Engineer: The target is a PaaI family thioesterase from Paenibacillus: MSNEQILRWDEIKERAQTSFWGYLGCELVHADEKEVVVRLDAKDHHLNMMGIVNGGVLSSLLDNTMGIAATAYKQDQNIVTGSLNVNFLRPMKLGILEARAHVTHATKRVLTIQGTIVNEQGELGTMATGTFHVRSPRAGG

The starting minibinder is: SSYFSPEAELFLIMLQIRRMAKRIDPDDLRDFLARIAGKSDEDAVEIAREFLHEQVDKIEAADEDDD

The two are predicted to dock like this:
């Protein structure tokens, strides 16, 4: 297939930095088949007009963290988000956000994943459940 | 800009190697896995970067001969 799927480390790093992951400012702290941890240092540009972290930022952080968890679980396969249900439990503010995700159930083609975001004090602010799907190698549409 | 700890970097490199594993010589892959076995993430990541670079070079050379 195309060489665009085959990347050197510098290219992987550049792609992450120039993608939405990099734009958001995500840091991958830990990843294995049991759990993924992603860190985000929330800054002024992450806030909504009320001065708390934008719900879209939190949803995107969870989607990215869960997607990595799905990929760590189904390592050599293409994974796409099927669904994401997010509950915003308390306002989240400037500073370190820590997202964690793990696979709760898996079939051959579908993973169910749970994720959370805590603040620097360890207080739970956001939680979600999502489904992630293994794409067919020949998916044309 | 995003930052990668040695553990995270190794994870991403290993993921890429697994995705391209069908195009890697099985002997090369076996030798690579033996080289990183038991090493710290810091030591393994350096070996993995080099291996990934070498394997991409081989695949690109093979693809250039496809015409």
């Amino acid at each position: 297939m195309s060489n665009e799927q085959i990347l050197r480390w510098d290219e992987i790093k550049e792609r992450a930095q120039t993608s939405f992951w990099g734009y958001l400012g995500c840091e991958l702290v830990h990843a294995d088949e049991k759990e993924v941890v992603v860190r985000l240092d929330a800054k002024d540009h992450h806030l909504n007009m009320m001065g708390i972290v934008n719900g879209g930022v939190l949803s995107s952080l969870l989607d990215n963290t869960m997607g990595i968890a799905a990929t760590a679980y189904k390592q050599d396969q293409n994974i796409v988000t099927g669904s994401l249900n997010v509950n915003f439990l308390r306002p989240m503010k400037l500073g370190i956000l820590e997202a964690r995700a793990h696979v709760t159930h898996a079939t051959k083609r579908v993973l169910t994943i749970q994720g959370t975001i805590v603040n620097e004090q360890g207080e739970l602010g956001t939680m979600a459940t999502g489904t992630f799907h293994v794409r067919s190698p020949r998916a044309g549409g | 800009s995003s930052y990668f700890s040695p553990e995270a970097e190794l994870f991403l490199i290993m993921l890429q190697i697994r995705r391209m594993a069908k195009r890697i010589d099985p002997d090369d892959l076996r030798d690579f896995l033996a080289r990183i076995a038991g090493k710290s993430d810091e030591d393994a990541v350096e070996i993995a970067r080099e291996f990934l670079h070498e394997q991409v070079d081989k695949i690109e050379a093979a693809d250039e001969d496809d015409d």

Every structure and outcome we discuss is computed, and none comes from measurement.

Is the binder's H53->N variant predicted to bind better?

Analyst: Yes, predicted better, so it becomes the best design so far. In helix 3, H53 hydrogen-bonds to target R8 and rests against it. Asparagine keeps that packing but bonds to the backbone of target W9, which may suit the shorter side chain. Binder L52 also gains contact with W9.

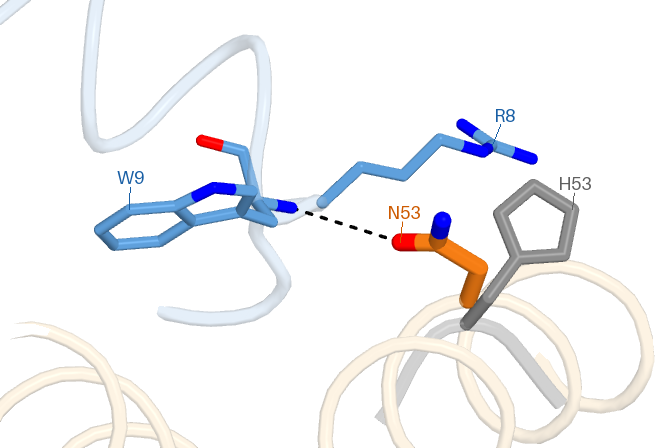
H53->N beside target R8 and W9, with the old side chain gray, the new one orange and target residues blue. Only one of the repeated predictions is pictured each time, with dashes for its possible hydrogen bonds; the discussion ignores those that don't recur across predictions.

Engineer: Could L12->V boost affinity?

Analyst: No, predicted binding stays about level, so L12 remains. From helix 1, leucine touches target W9 and L28, while the shorter valine reaches only W9. That loss appears tolerable.

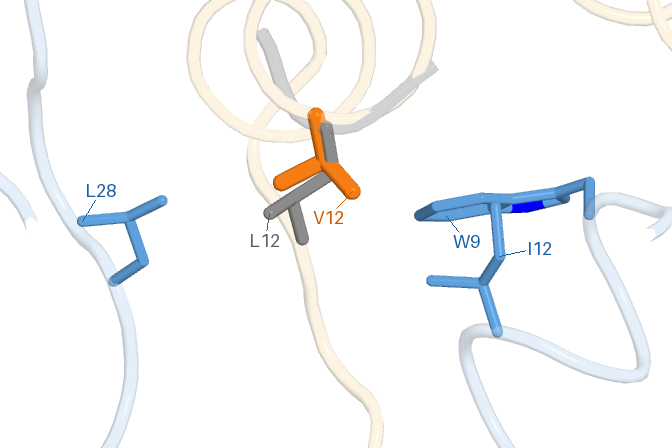
L12->V with target W9, I12 and L28.

Engineer: So if I introduce E60->R, does binding go down?

Analyst: No, it is predicted to go up, and the edit is kept. In helix 3, E60 forms a salt bridge with target R8. Arginine pairs with target E11 instead and hydrogen-bonds to the backbone of target I6. Since binder D57 already pairs with R8, reaching new partners may be more useful.

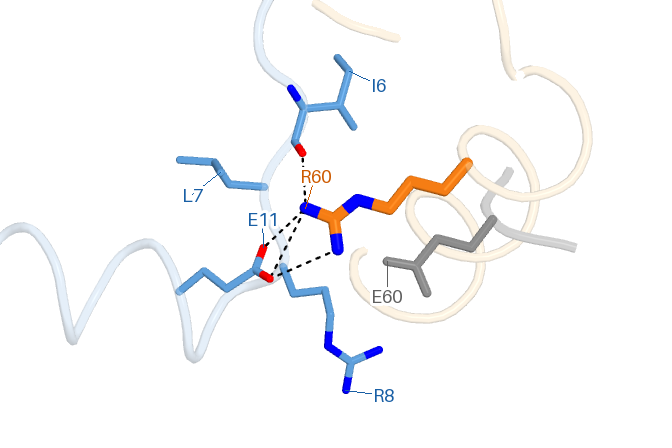
E60->R with target I6, L7, R8 and E11.

Engineer: Would E9->V + F11->L be worth keeping?

Analyst: No, predicted binding declines sharply. In helix 1, valine still touches target W9 but loses glutamate's hydrogen bond to it. Phenylalanine contacts target A31, D32 and A72, whereas leucine retains only A31. This step cannot separate the two effects.

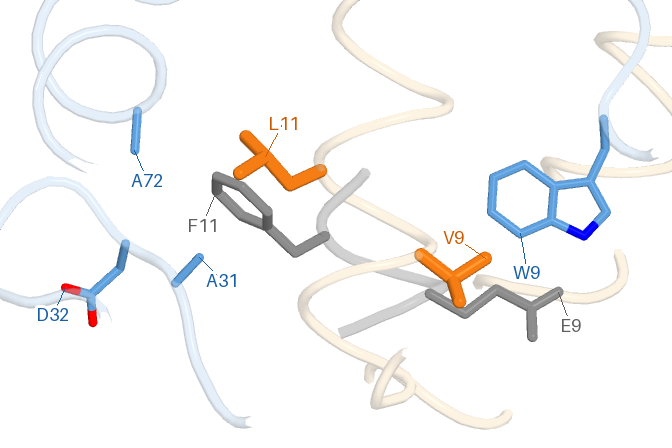
E9->V + F11->L with target W9, A31, D32 and A72.

Engineer: Is E9->F + F11->K + Q16->F predicted to be the better binder?

Analyst: No, predicted far worse. F9 gives up the hydrogen bond to target W9, and K11 loses target A72 while forming a salt bridge with D32. F16, also in helix 1, touches target I12 as glutamine does. Binder F4 loses target W9 and A16, so the damage may extend beyond the edited positions.

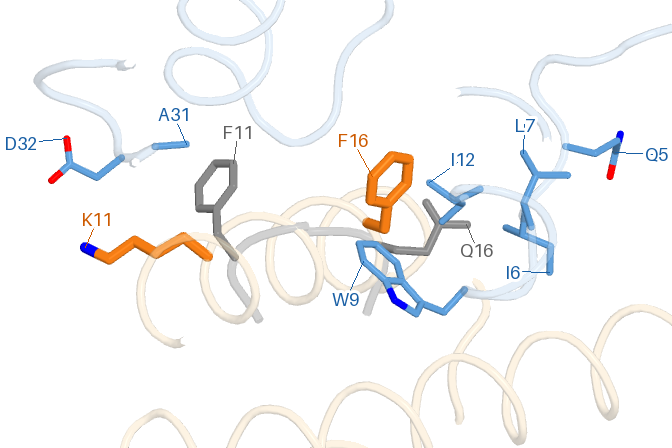
F11->K + Q16->F with target Q5, I6, L7, W9, I12, A31 and D32.

Engineer: Could A8->G + R18->G strengthen binding?

Analyst: Yes, predicted binding rises, and both helix 1 edits carry forward. Alanine sits against target L28, while G8 only grazes L28 and V29. G18 gives up arginine's hydrogen bond and packing with target Q75. These losses don't explain the gain, but binder Y3 moves from target E27 to Q17, W21 and G22, so the binder's opening loop may settle better.

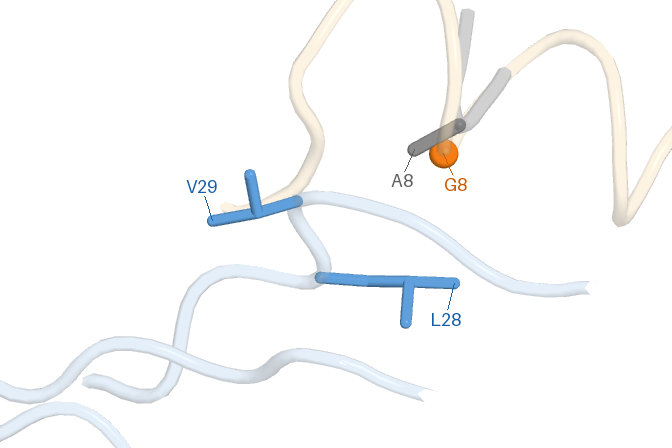
A8->G with target L28 and V29.

Engineer: If I introduce E9->F + F11->I + R19->F, does binding go down?

Analyst: Yes, it is predicted to drop steeply. F9 lacks the hydrogen bond to target W9, and I11 trades target A72 for L28 and H30. In helix 1, F19 loses arginine's hydrogen bond to target Q77 but touches M1, Q5 and Q77. Binder F4 and L12 both leave target W9, which may outweigh the new contacts.

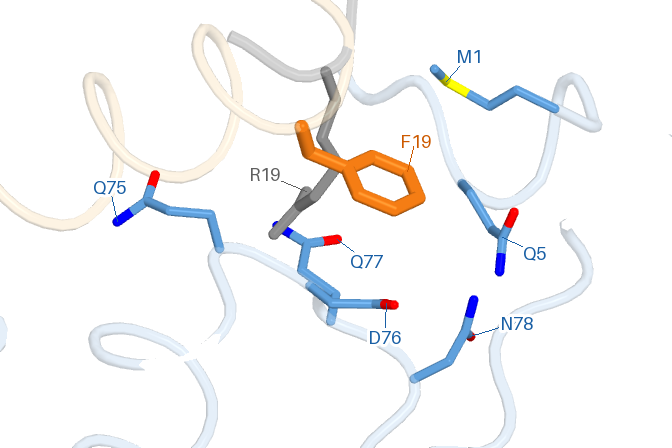
R19->F with target M1, Q5, Q75, D76, Q77 and N78.

Engineer: If Q16->M + V56->P + I59->A were adopted, would it be worth keeping?

Analyst: No, predicted binding is far weaker. Beforehand, Q16 touches target I12, while in helix 3 V56 covers target I6, L7 and R8 and I59 meets I6. The variant cannot be placed reliably, so its contacts are unknown. Proline may disrupt the helix and alanine offers less hydrophobic surface, but neither is tested alone.

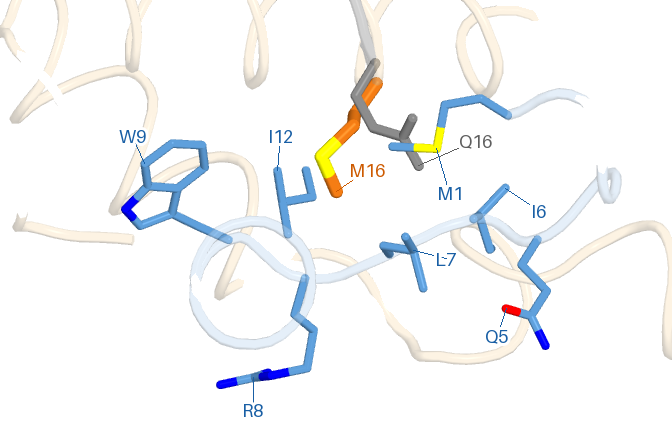
Q16->M, with the variant laid onto the earlier design's pose, beside target M1, Q5, I6, L7, R8, W9 and I12.

Engineer: Is F4->L + V56->F predicted to bind better?

Analyst: No, predicted much worse, again with no trustworthy bound arrangement. In the best design so far, loop residue F4 nestles among target W9, A16, W21 and L28. Leucine might underfill that space, or phenylalanine might crowd valine's place against target I6, L7 and R8.

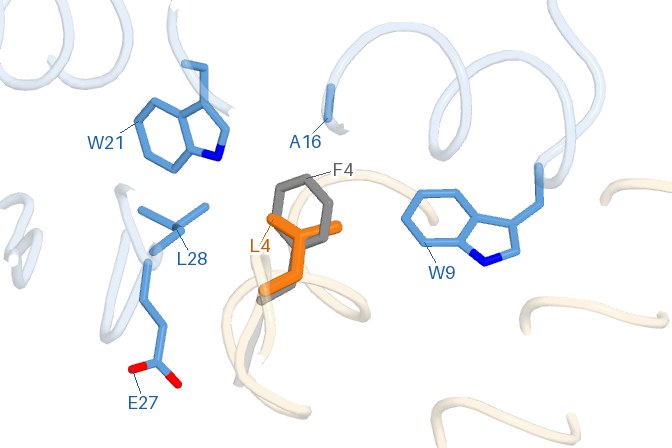
F4->L with target W9, A16, W21, E27 and L28.

Engineer: Could I13->L boost affinity?

Analyst: No, it is expected to stay about level, so I13 remains. Both side chains lean on target W9 from helix 1, suggesting that either hydrophobic shape serves.

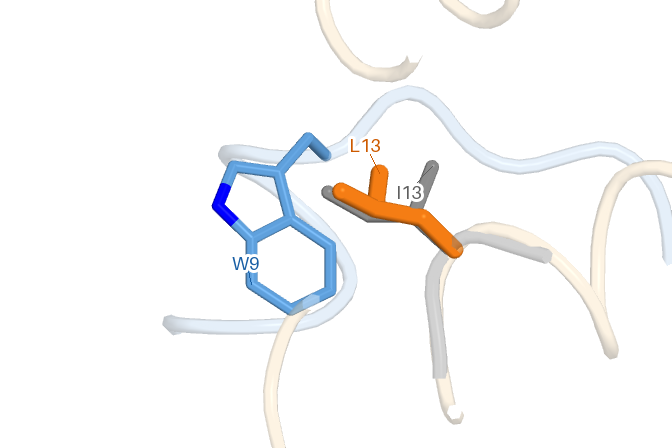
I13->L with target W9.

Engineer: So if I introduce E9->V + Q16->I, does binding fall?

Analyst: Yes, predicted binding falls a long way. V9 touches target W9 without the hydrogen bond, I16 keeps the contact with target I12, and binder M20 loses target I6. Both edits replace polar side chains with beta-branched ones, which may sit less comfortably in a helix.

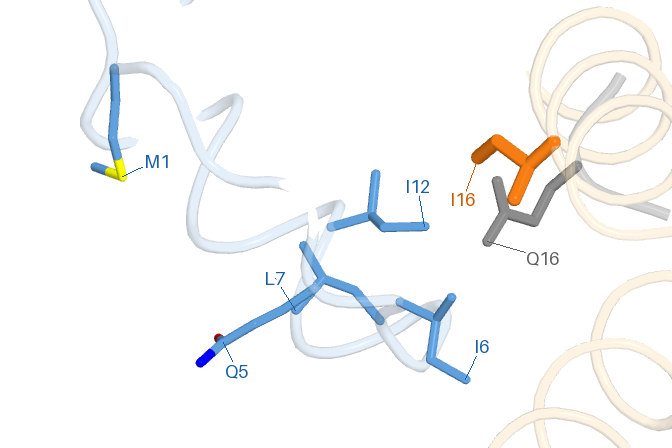
Q16->I with target M1, Q5, I6, L7 and I12.

Engineer: Would F11->N be worth adopting?

Analyst: Not especially; predicted binding barely changes, so F11 stays. The ring lies against target A31 and A72. Asparagine loses A72 but hydrogen-bonds to target H30 and the backbone of A31, so polar contacts may compensate for lost packing.

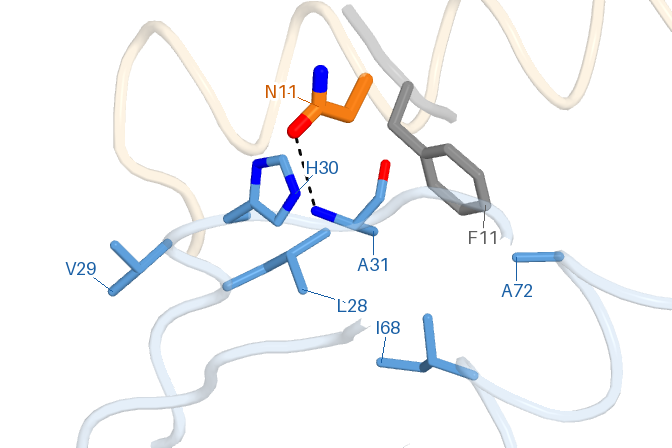
F11->N with target L28, V29, H30, A31, I68 and A72.

Engineer: Is S5->Y predicted to be the better binder?

Analyst: No, predicted comparable, and S5 stays. Both loop residues pair backbone to backbone with target L28 and touch V29. Tyrosine loses serine's other hydrogen bonds to that strand but reaches target E27 and R39, apparently an even trade.

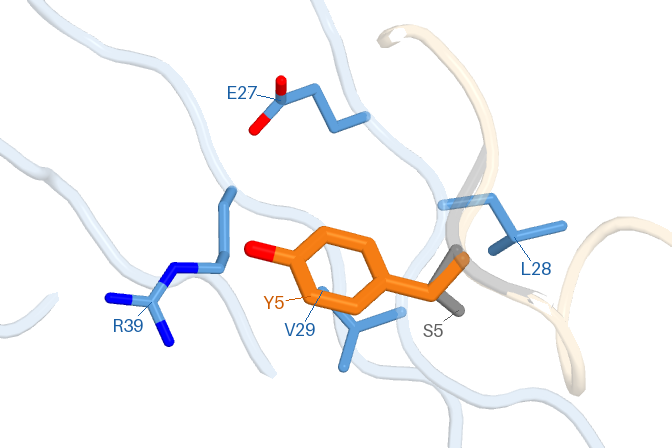
S5->Y with target E27, L28, V29 and R39.

Engineer: Could Y3->M + D57->Y improve affinity?

Analyst: No, it is predicted to reduce binding greatly. Y3 rests on target Q17, W21 and G22 and shares a backbone hydrogen bond with L28, while D57 in helix 3 forms a salt bridge with target R8. Neither replacement holds a consistent contact, the binder shifts, and its N53 loses R8. Either edit could be responsible.

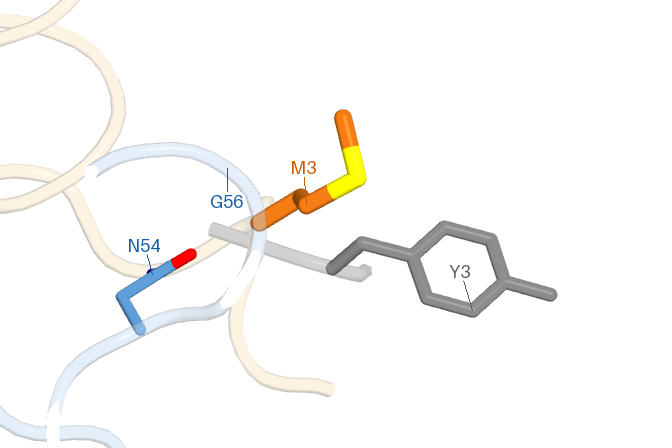
Y3->M, with the old binder laid onto the new pose, beside target N54 and G56.

Engineer: If I introduce L12->M + M20->L + R49->A, does binding go down?

Analyst: No, predicted binding goes up, making this the best design so far. M12 keeps target W9 and L28, L20 in helix 1 adds target M1 to its I6 contact, and A49 in helix 3 still touches W9. Binder Q16 gains a hydrogen bond to the backbone of target L7, although binder E9 loses its bond to W9. The fit may be closer, but no single edit can take the credit.

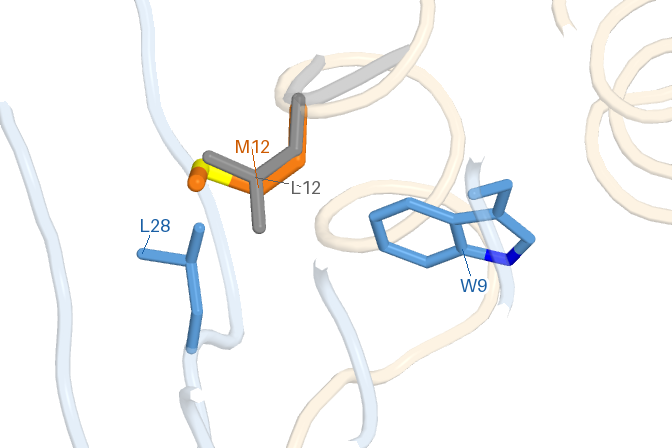
L12->M with target W9 and L28.

Engineer: Would F11->M + Q16->Y + R60->K be worth keeping?

Analyst: No, predicted binding declines severely. M11 loses target A72, and Y16 loses glutamine's hydrogen bonds to the backbone of target Q5 and L7. K60 keeps the salt bridge with target E11 but no longer bonds to the I6 backbone. Losing those backbone bonds together is a plausible cause.

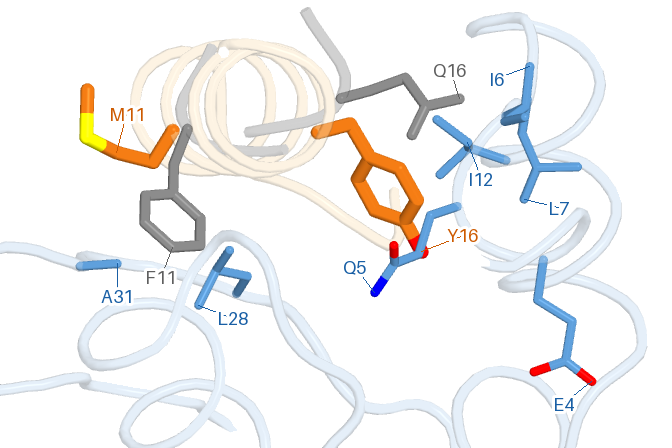
F11->M + Q16->Y with target E4, Q5, I6, L7, I12, L28 and A31.

Engineer: Which design is best overall?

Analyst: The one carrying A8->G + L12->M + R18->G + M20->L + R49->A + H53->N + E60->R. It is predicted to bind far better than the start, with a confidently modelled interface.

Its sequence is: SSYFSPEGELFMIMLQIGRLAKRIDPDDLRDFLARIAGKSDEDAVEIAAEFLNEQVDKIRAADEDDD

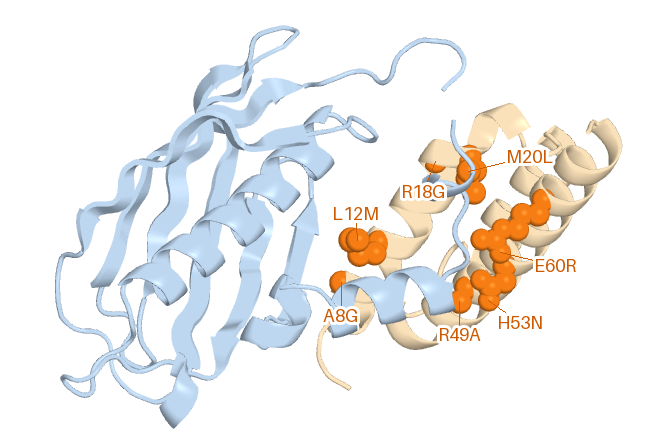
The final complex, with the target pale blue, the binder pale orange and side chains that differ from the start as orange spheres.

Engineer: What does this target want from a binder?

Analyst: The predictions favor hydrophobic side chains around target W9 and L28, supplied by binder F4, M12 and isoleucine or leucine at 13. Binder L20, V56 and I59 give target I6 aliphatic cover, and binder Y3 lays a ring near target W21.

They also favor polar groups that reach the target's backbone: binder S5 to L28 and V29, Q16 to Q5 and L7, N53 to W9, and R60 to I6. The charges are complementary, with binder D57 facing target R8 and binder R60 facing target E11. Small residues are accepted at binder positions 8, 18 and 49, while 11 tolerates asparagine and 5 tolerates tyrosine.

The predictions disfavor combinations that put hydrophobic or aromatic residues at binder 9 or 16, place proline or phenylalanine at 56, or replace Y3 and D57. Those warnings all come from grouped edits, so the cost of each alone remains uncertain.